# Designing a minibinder against Thoeris protein ThsB

The target is the bacterial Thoeris protein ThsB, a TIR-like domain-containing protein.

Target sequence: MKKLKVFISFDYEHDLDIKNNFIAQSQNVDIPFIISDISIKDPISEKWKIEARNRIQKSDCMIVLCGESTKDAKGVAAEVSIAQELNKRYILIKGRKKKEVTKPLNSLSEDQIIKWKWKDILKEINNLK

Starting minibinder: GFKVLVASKENEKGNLILFALVVPPEEVEDPSLVPPDGIFEFNPKTKELKTLFLNIVENSPEEIEEIFKEVEEHLKKLGLI

Backbone model:
């Protein structure tokens, strides 16, 4: 059975622990998707954008793990813009429990950060078809 | 105040995956379905406990110590140590 391919976008400078937690948990729950790619740590350049576009294009959707500084993470903003240009669905997830998180700079006003509860994440994933 | 909830499940390798969650004393929640504060893999043959994730950013040293204590108590209740 083919699972959905998910690209994980996160603030590499501040939120590596959020990404590690999400991946470790996702590998140990029964989920209808696989993590096929993650954010690229490199200075944003034209070559970086071309590579990011290729990886996002190959995915079925994007999950953004939102931390406190996500609004300032230019890599995340660029990845969200690429997903929008490619008409790829993306989901914003609250990556911190006890701290306020922010949306990516290039997200839409209607984009909502959902809680990190697998029931809610699976509901959003299933709506992607 | 706080308490630590622990849930576990066996993975395909026959090891035990444990999820630990720090919550207020009155809270009821399934640690495997929300963002955990600790994820561990226990090998019942070697008795080794491997830390896969530990939320040191959002938890105090006291909370971290309680996570390990409750993980150990969970393993004892299952007869694994």
């Amino acid at each position: 059975m083919k699972k959905l391919k998910v690209f994980i976008s996160f603030d590499y400078e501040h939120d590596l622990d959020i990404k590690n937690n999400f991946i470790a948990q996702s590998q140990n729950v029964d989920i209808p998707f696989i993590i096929s790619d993650i954010s690229i740590k490199d200075p944003i350049s034209e070559k970086w954008k071309i590579e990011a576009r290729n990886r996002i294009q190959k995915s079925d959707c994007m999950i953004v793990l939102c931390g406190e500084s996500t609004k300032d993470a230019k890599g995340v903003a660029a990845e969200v813009s690429i997903a929008q240009e490619l008409n790829k669905r993306y989901i914003l997830i609250k990556g911190r429990k006890k701290k306020e998180v922010t949306k990516p700079l290039n997200s839409l006003s209607e984009d909502q950060i959902i809680k990190w509860k697998w029931k809610d994440i699976l509901k959003e994933i299933n709506n992607l078809k | 105040g706080f308490k630590v909830l622990v849930a576990s499940k066996e993975n395909e390798k026959g090891n035990l995956i444990l999820f630990a969650l720090v919550v207020p004393p009155e809270e009821v929640e399934d640690p495997s379905l929300v963002p955990p504060d600790g994820i561990f893999e226990f090998n019942p043959k070697t008795k080794e406990l491997k830390t896969l994730f530990l939320n040191i950013v959002e938890n105090s040293p006291e909370e971290i110590e309680e996570i390990f204590k409750e993980v150990e108590e969970h393993l004892k209740k299952l007869g694994l140590i």

All structures and binding effects described here were computed, and however plausible, none was measured.

## The binder's loops

Step 1, P36N+V57F, underperformed the starting design in silico. Binder N36 kept the backbone hydrogen bond to target N21 but lost proline's packing against N21 and Q25. Although F57 rested against target R96, backbone bonds from binder S32 and P35 disappeared. The starting design remained the reference.

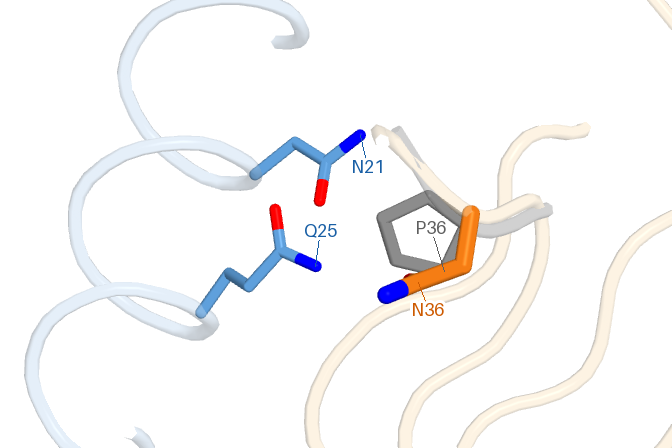
P36N beside target N21 and Q25, with the old side chain gray, the new one orange and target residues blue. Here and below, any dashes link polar atoms that lie close in one sampled model; the discussion ignores those that don't recur across predictions.

In step 2, S32V+H74Y, predicted binding was stronger, and this design became the reference. Binder loop residue 32 kept its backbone hydrogen bond to target Q25, while helix residue 74 made no lasting contact before or after. The contacts do not explain the gain.

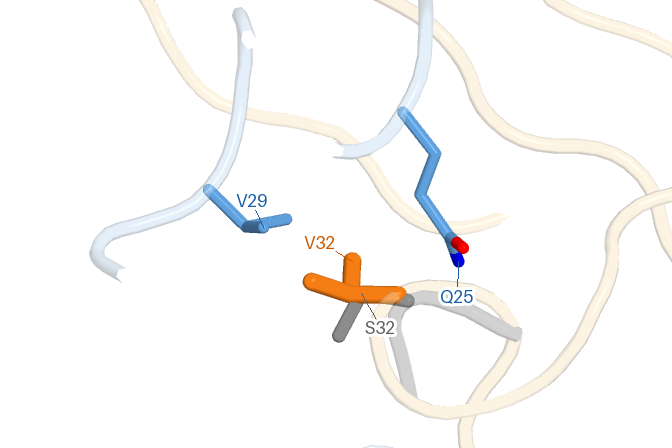
S32V with target Q25 and V29.

Step 3, L33I+E58Q, brought a predicted loss. Binder I33 lay against target W118 but lacked leucine's backbone bond to it. Binder E58 had spanned target R96 through K99, hydrogen-bonding to K97 and K98, whereas neutral Q58 only packed against R96. Removing an acid beside this basic loop may have contributed.

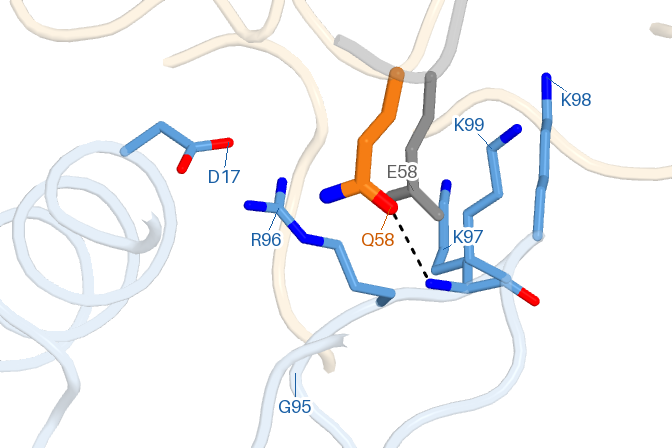
E58Q beside target G95 through K99.

With P35V+D37E in step 4, predicted binding was much weaker. No reliable bound structure emerged, so the new contacts were unknown. In the reference, binder P35 nestled against target K97 and W116, and strand residue D37 formed a salt bridge with K97.

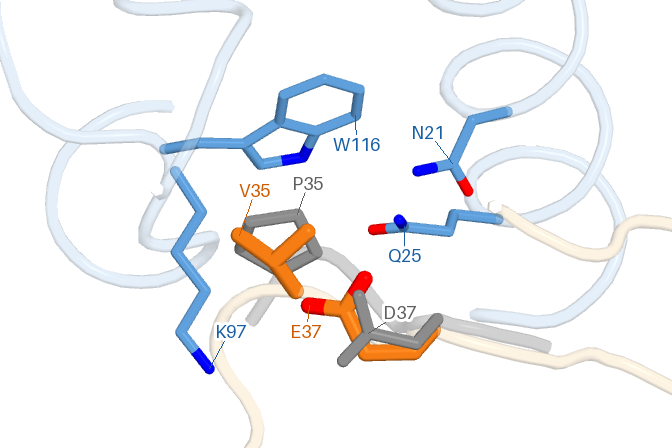
P35V+D37E with target N21, Q25, K97 and W116.

Step 5, I17N+P35V, also gave a large predicted loss, and the model could not place the binder reliably. Binder strand residue I17 had packed against target N28. The replacement shared with step 4 cast suspicion on valine, whose branched side chain might fit this loop poorly, but it was never tested alone.

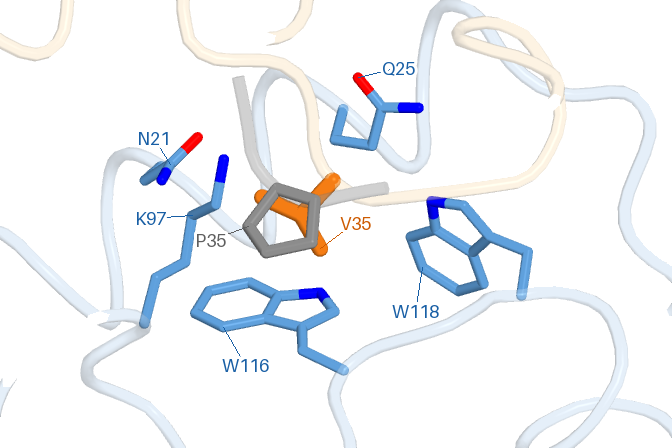
P35V near target K97, W116 and W118.

Step 6, P35Q+L54I, was expected to enhance affinity greatly and became the reference. Binder Q35 preserved proline's contacts with target K97 and W116, adding a side-chain hydrogen bond to the G95 backbone and a backbone bond to W116. Unlike proline, glutamine has a backbone NH to donate, as well as a long polar side chain. Binder strand residue 54 had no persistent target contact in either form, so Q35 was the likelier cause.

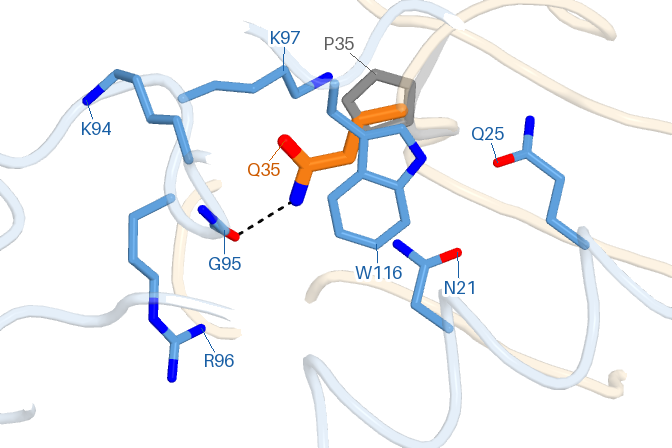
P35Q with target G95, K97 and W116.

## Around target K97

For step 7, D37L+V57Y, predicted binding was sharply reduced, and no dependable complex was obtained. Leucine could not reproduce binder D37's salt bridge with target K97. Tyrosine also added bulk where binder V57 had only grazed target D17, R96 and K99. Either replacement could have been responsible.

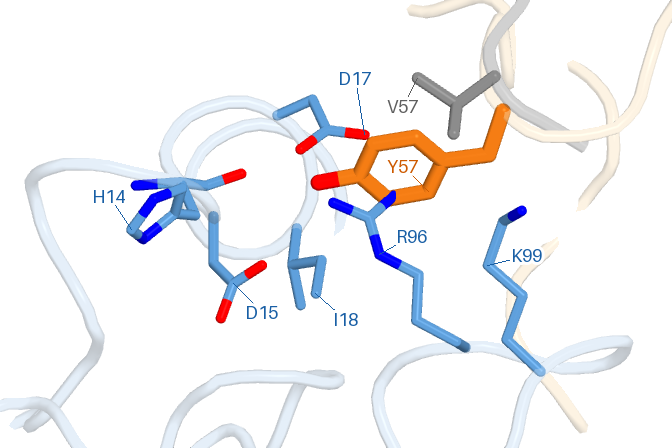
V57Y, laid onto the earlier design's pose, near target D17, R96 and K99.

Step 8, L33I+F53A, left predicted binding essentially unchanged, and the reference was kept. This time binder I33 retained the backbone bond to target W118, suggesting that isoleucine alone did not explain step 3. Binder strand residue 53 lost contact with target D17 but still touched N21. New contacts from binder I39, V57 and E58 may have compensated for the missing ring.

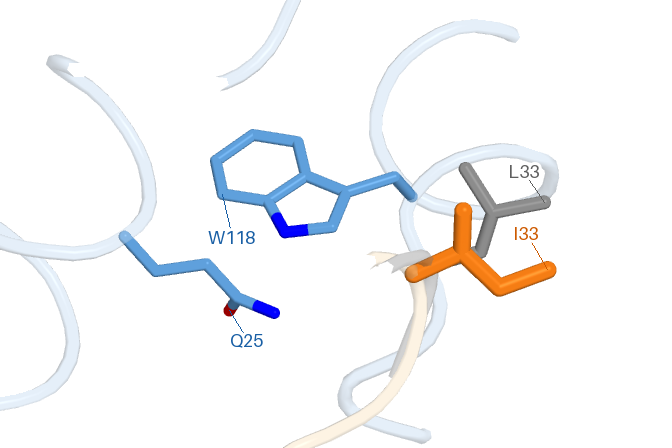
L33I with target Q25 and W118.

Step 9, D37I+I39M, underperformed by a wide margin in silico. Binder I37 touched target K97 without pairing with its charge, and binder Q35 lost its hold on that lysine. On the same strand as I37, M39 extended its packing from target A24 and Q25 to N28, but the added reach did not rescue the design.

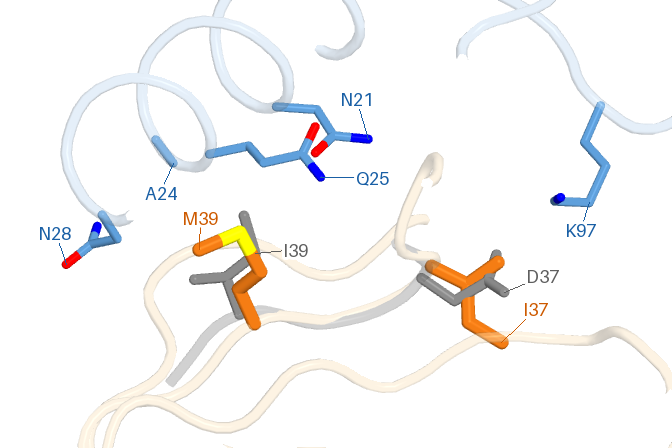
D37I+I39M with target A24, Q25, N28 and K97.

A large predicted loss followed D37Y+E58D in step 10. Binder Y37 traded the salt bridge for packing against target K97 and K98. Binder D58 kept the negative charge and a bond to the K97 backbone, but lost the R96 contact and the hydrogen bonding with K98. Aspartate may have been too short there, although the missing salt bridge could also account for the result.

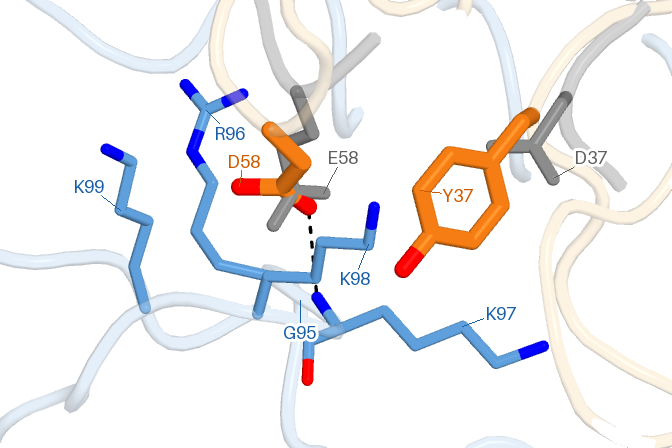
D37Y+E58D beside target R96, K97 and K98.

In step 11, Q35S+I39V, predicted binding was far weaker. Binder S35 kept the backbone bonds to target K97 and W116, but its short side chain bonded to N21 instead of G95. Binder V39 still touched target A24 but no longer Q25. Both replacements shortened a side chain, so reach probably mattered at one or both positions.

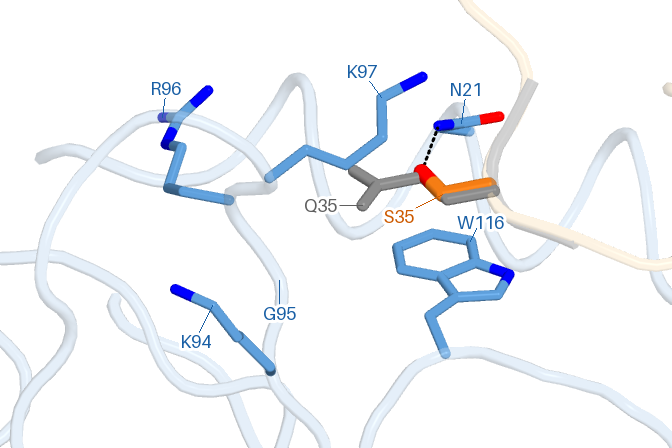
Q35S with target N21, G95, K97 and W116.

## Along the target helix from N21 to N28

Step 12, I17Y+P36Q, was expected to reduce affinity greatly, and its binding arrangement remained uncertain. It put a bulky ring where binder I17 had met target N28 and removed the proline that lay against target N21 and Q25. The two effects could not be separated.

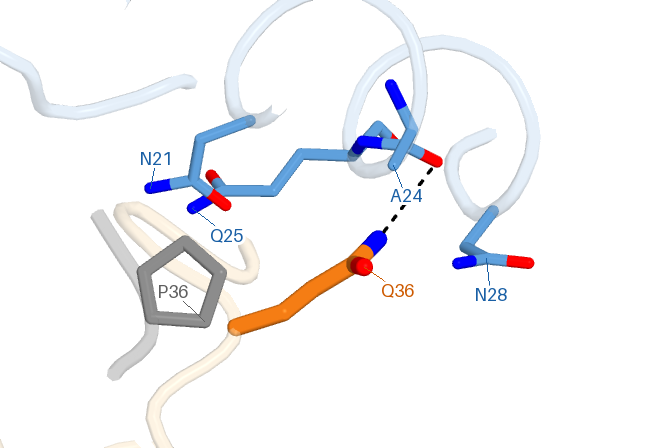
P36Q with target N21, A24, Q25 and N28.

Step 13, V34I+P36Q, likewise produced a large predicted loss. Binder I34 kept its backbone bond to target Q25 and gained contact with K117. Binder Q36 retained its backbone bond to target N21 and its contact with Q25, but no longer packed against N21. Together with steps 1 and 12, this suggested that proline's compact, rigid ring suited the position.

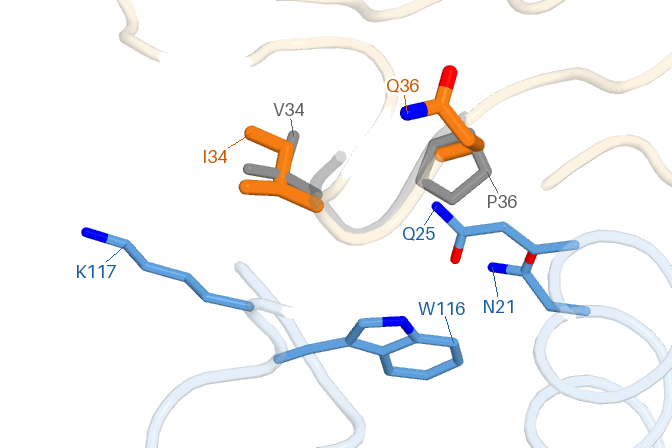
V34I+P36Q with target N21, Q25 and K117.

With K9H+I17E in step 14, predicted binding was reduced. Both binder strand positions had packed against target N28. Afterwards H9 hydrogen-bonded to its backbone, and E17 bonded to its side chain while remaining in close contact. The new bonds did not explain the loss, though polar groups pay a price for shedding water that such bonds may not repay.

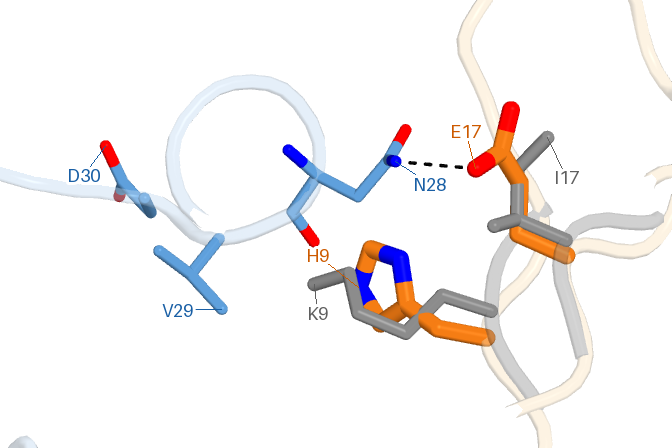
K9H+I17E with target N28, V29 and D30.

Step 15, F19Y+D37G, underperformed badly in silico. Binder F19 had rested against target Q25, whereas Y19 only brushed Q25 and N28. Binder G37 had no side chain to form the salt bridge, and Q35 lost its packing against target K97. As in steps 9 and 10, D37 appeared to support that neighbouring contact.

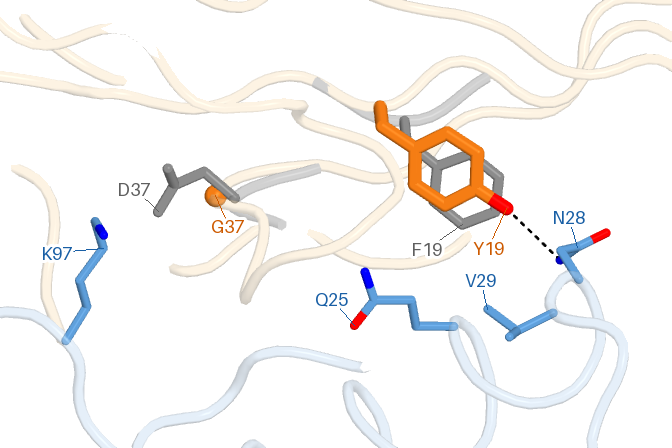
F19Y+D37G with target Q25, N28 and K97.

## Between target D17 and the basic loop

After F53W+E58Q in step 16, predicted binding was much weaker. Binder W53 hydrogen-bonded to the backbone of target D17, and its packing shifted from D17 and N21 to N20 and N21. Binder Q58 kept the hydrogen bonds to target K97 and K98 but lost packing against K97. With those bonds intact, the missing charge or the larger ring was a plausible cause.

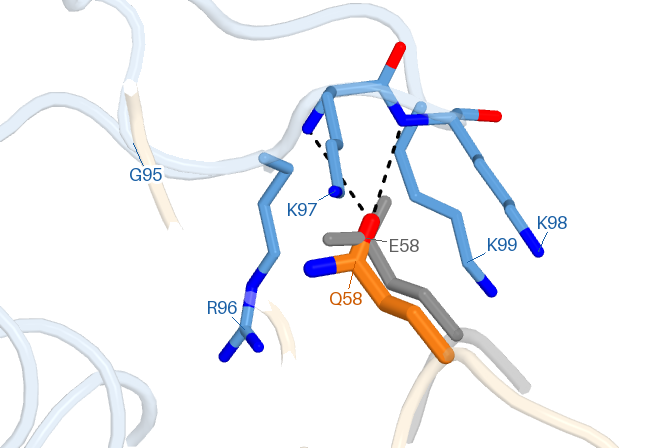
E58Q with target R96, K97 and K98.

Step 17, Q35P+N55D, gave a large predicted loss. Restoring proline to the binder removed the bonds to the target G95 and W116 backbones, consistent with the interpretation of step 6. However, binder loop residue 55, which had only skimmed target K97, now placed a negative charge near target D17, so repulsion may also have contributed.

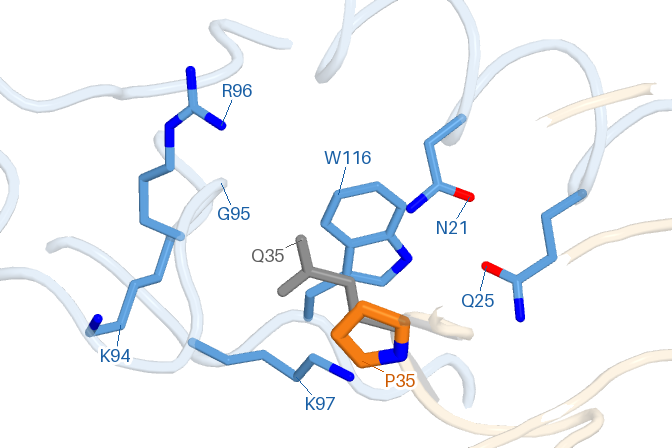
Q35P with target G95, K97 and W116.

## The resulting design

The best design was the reference from step 6, carrying S32V+P35Q+L54I+H74Y. Its interface was modelled with confidence, and its predicted binding was far stronger than that of the starting design.

Final sequence: GFKVLVASKENEKGNLILFALVVPPEEVEDPVLVQPDGIFEFNPKTKELKTLFINIVENSPEEIEEIFKEVEEYLKKLGLI

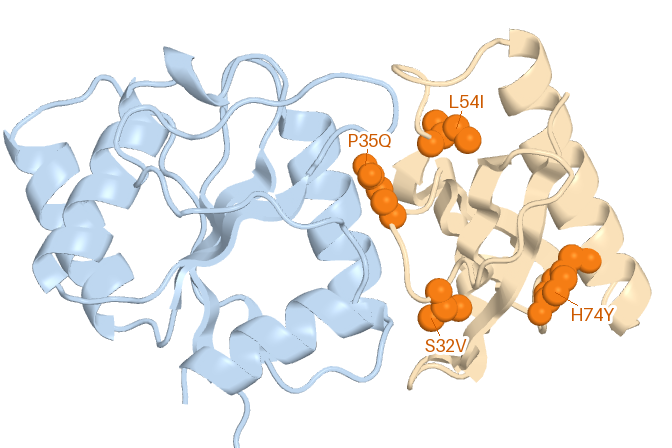
The final complex, with the target pale blue, the binder pale orange and side chains that differ from the start as orange spheres.

## What the target wants from a binder

Because replacements came in pairs, the preferences at individual positions remained inferences. The predictions favored a binder loop at positions 32–36 whose backbone bonded to target N21, Q25, K97, W116 and W118. Within it, they favored glutamine at 35, long enough to reach target G95, and proline at 36 against N21 and Q25.

Acidic side chains suited the target's basic loop: binder D37 paired with K97, E58 bonded to K97 and K98, and E63, which was never varied, paired with K98. Size seemed to matter as well as charge, since designs with E37 or D58 also fared poorly. Along the target helix, the predictions favored nonpolar packing from binder I17, F19 and I39, with K9 retained beside N28. Binder positions 33 and 53 tolerated isoleucine and alanine together.

The predictions argued against replacing binder P36, D37 or E58, shortening Q35, putting an aromatic ring at 57, or placing an acid near target D17. Extra contacts were no assurance of a predicted gain, especially when the bonding around target K97 was lost.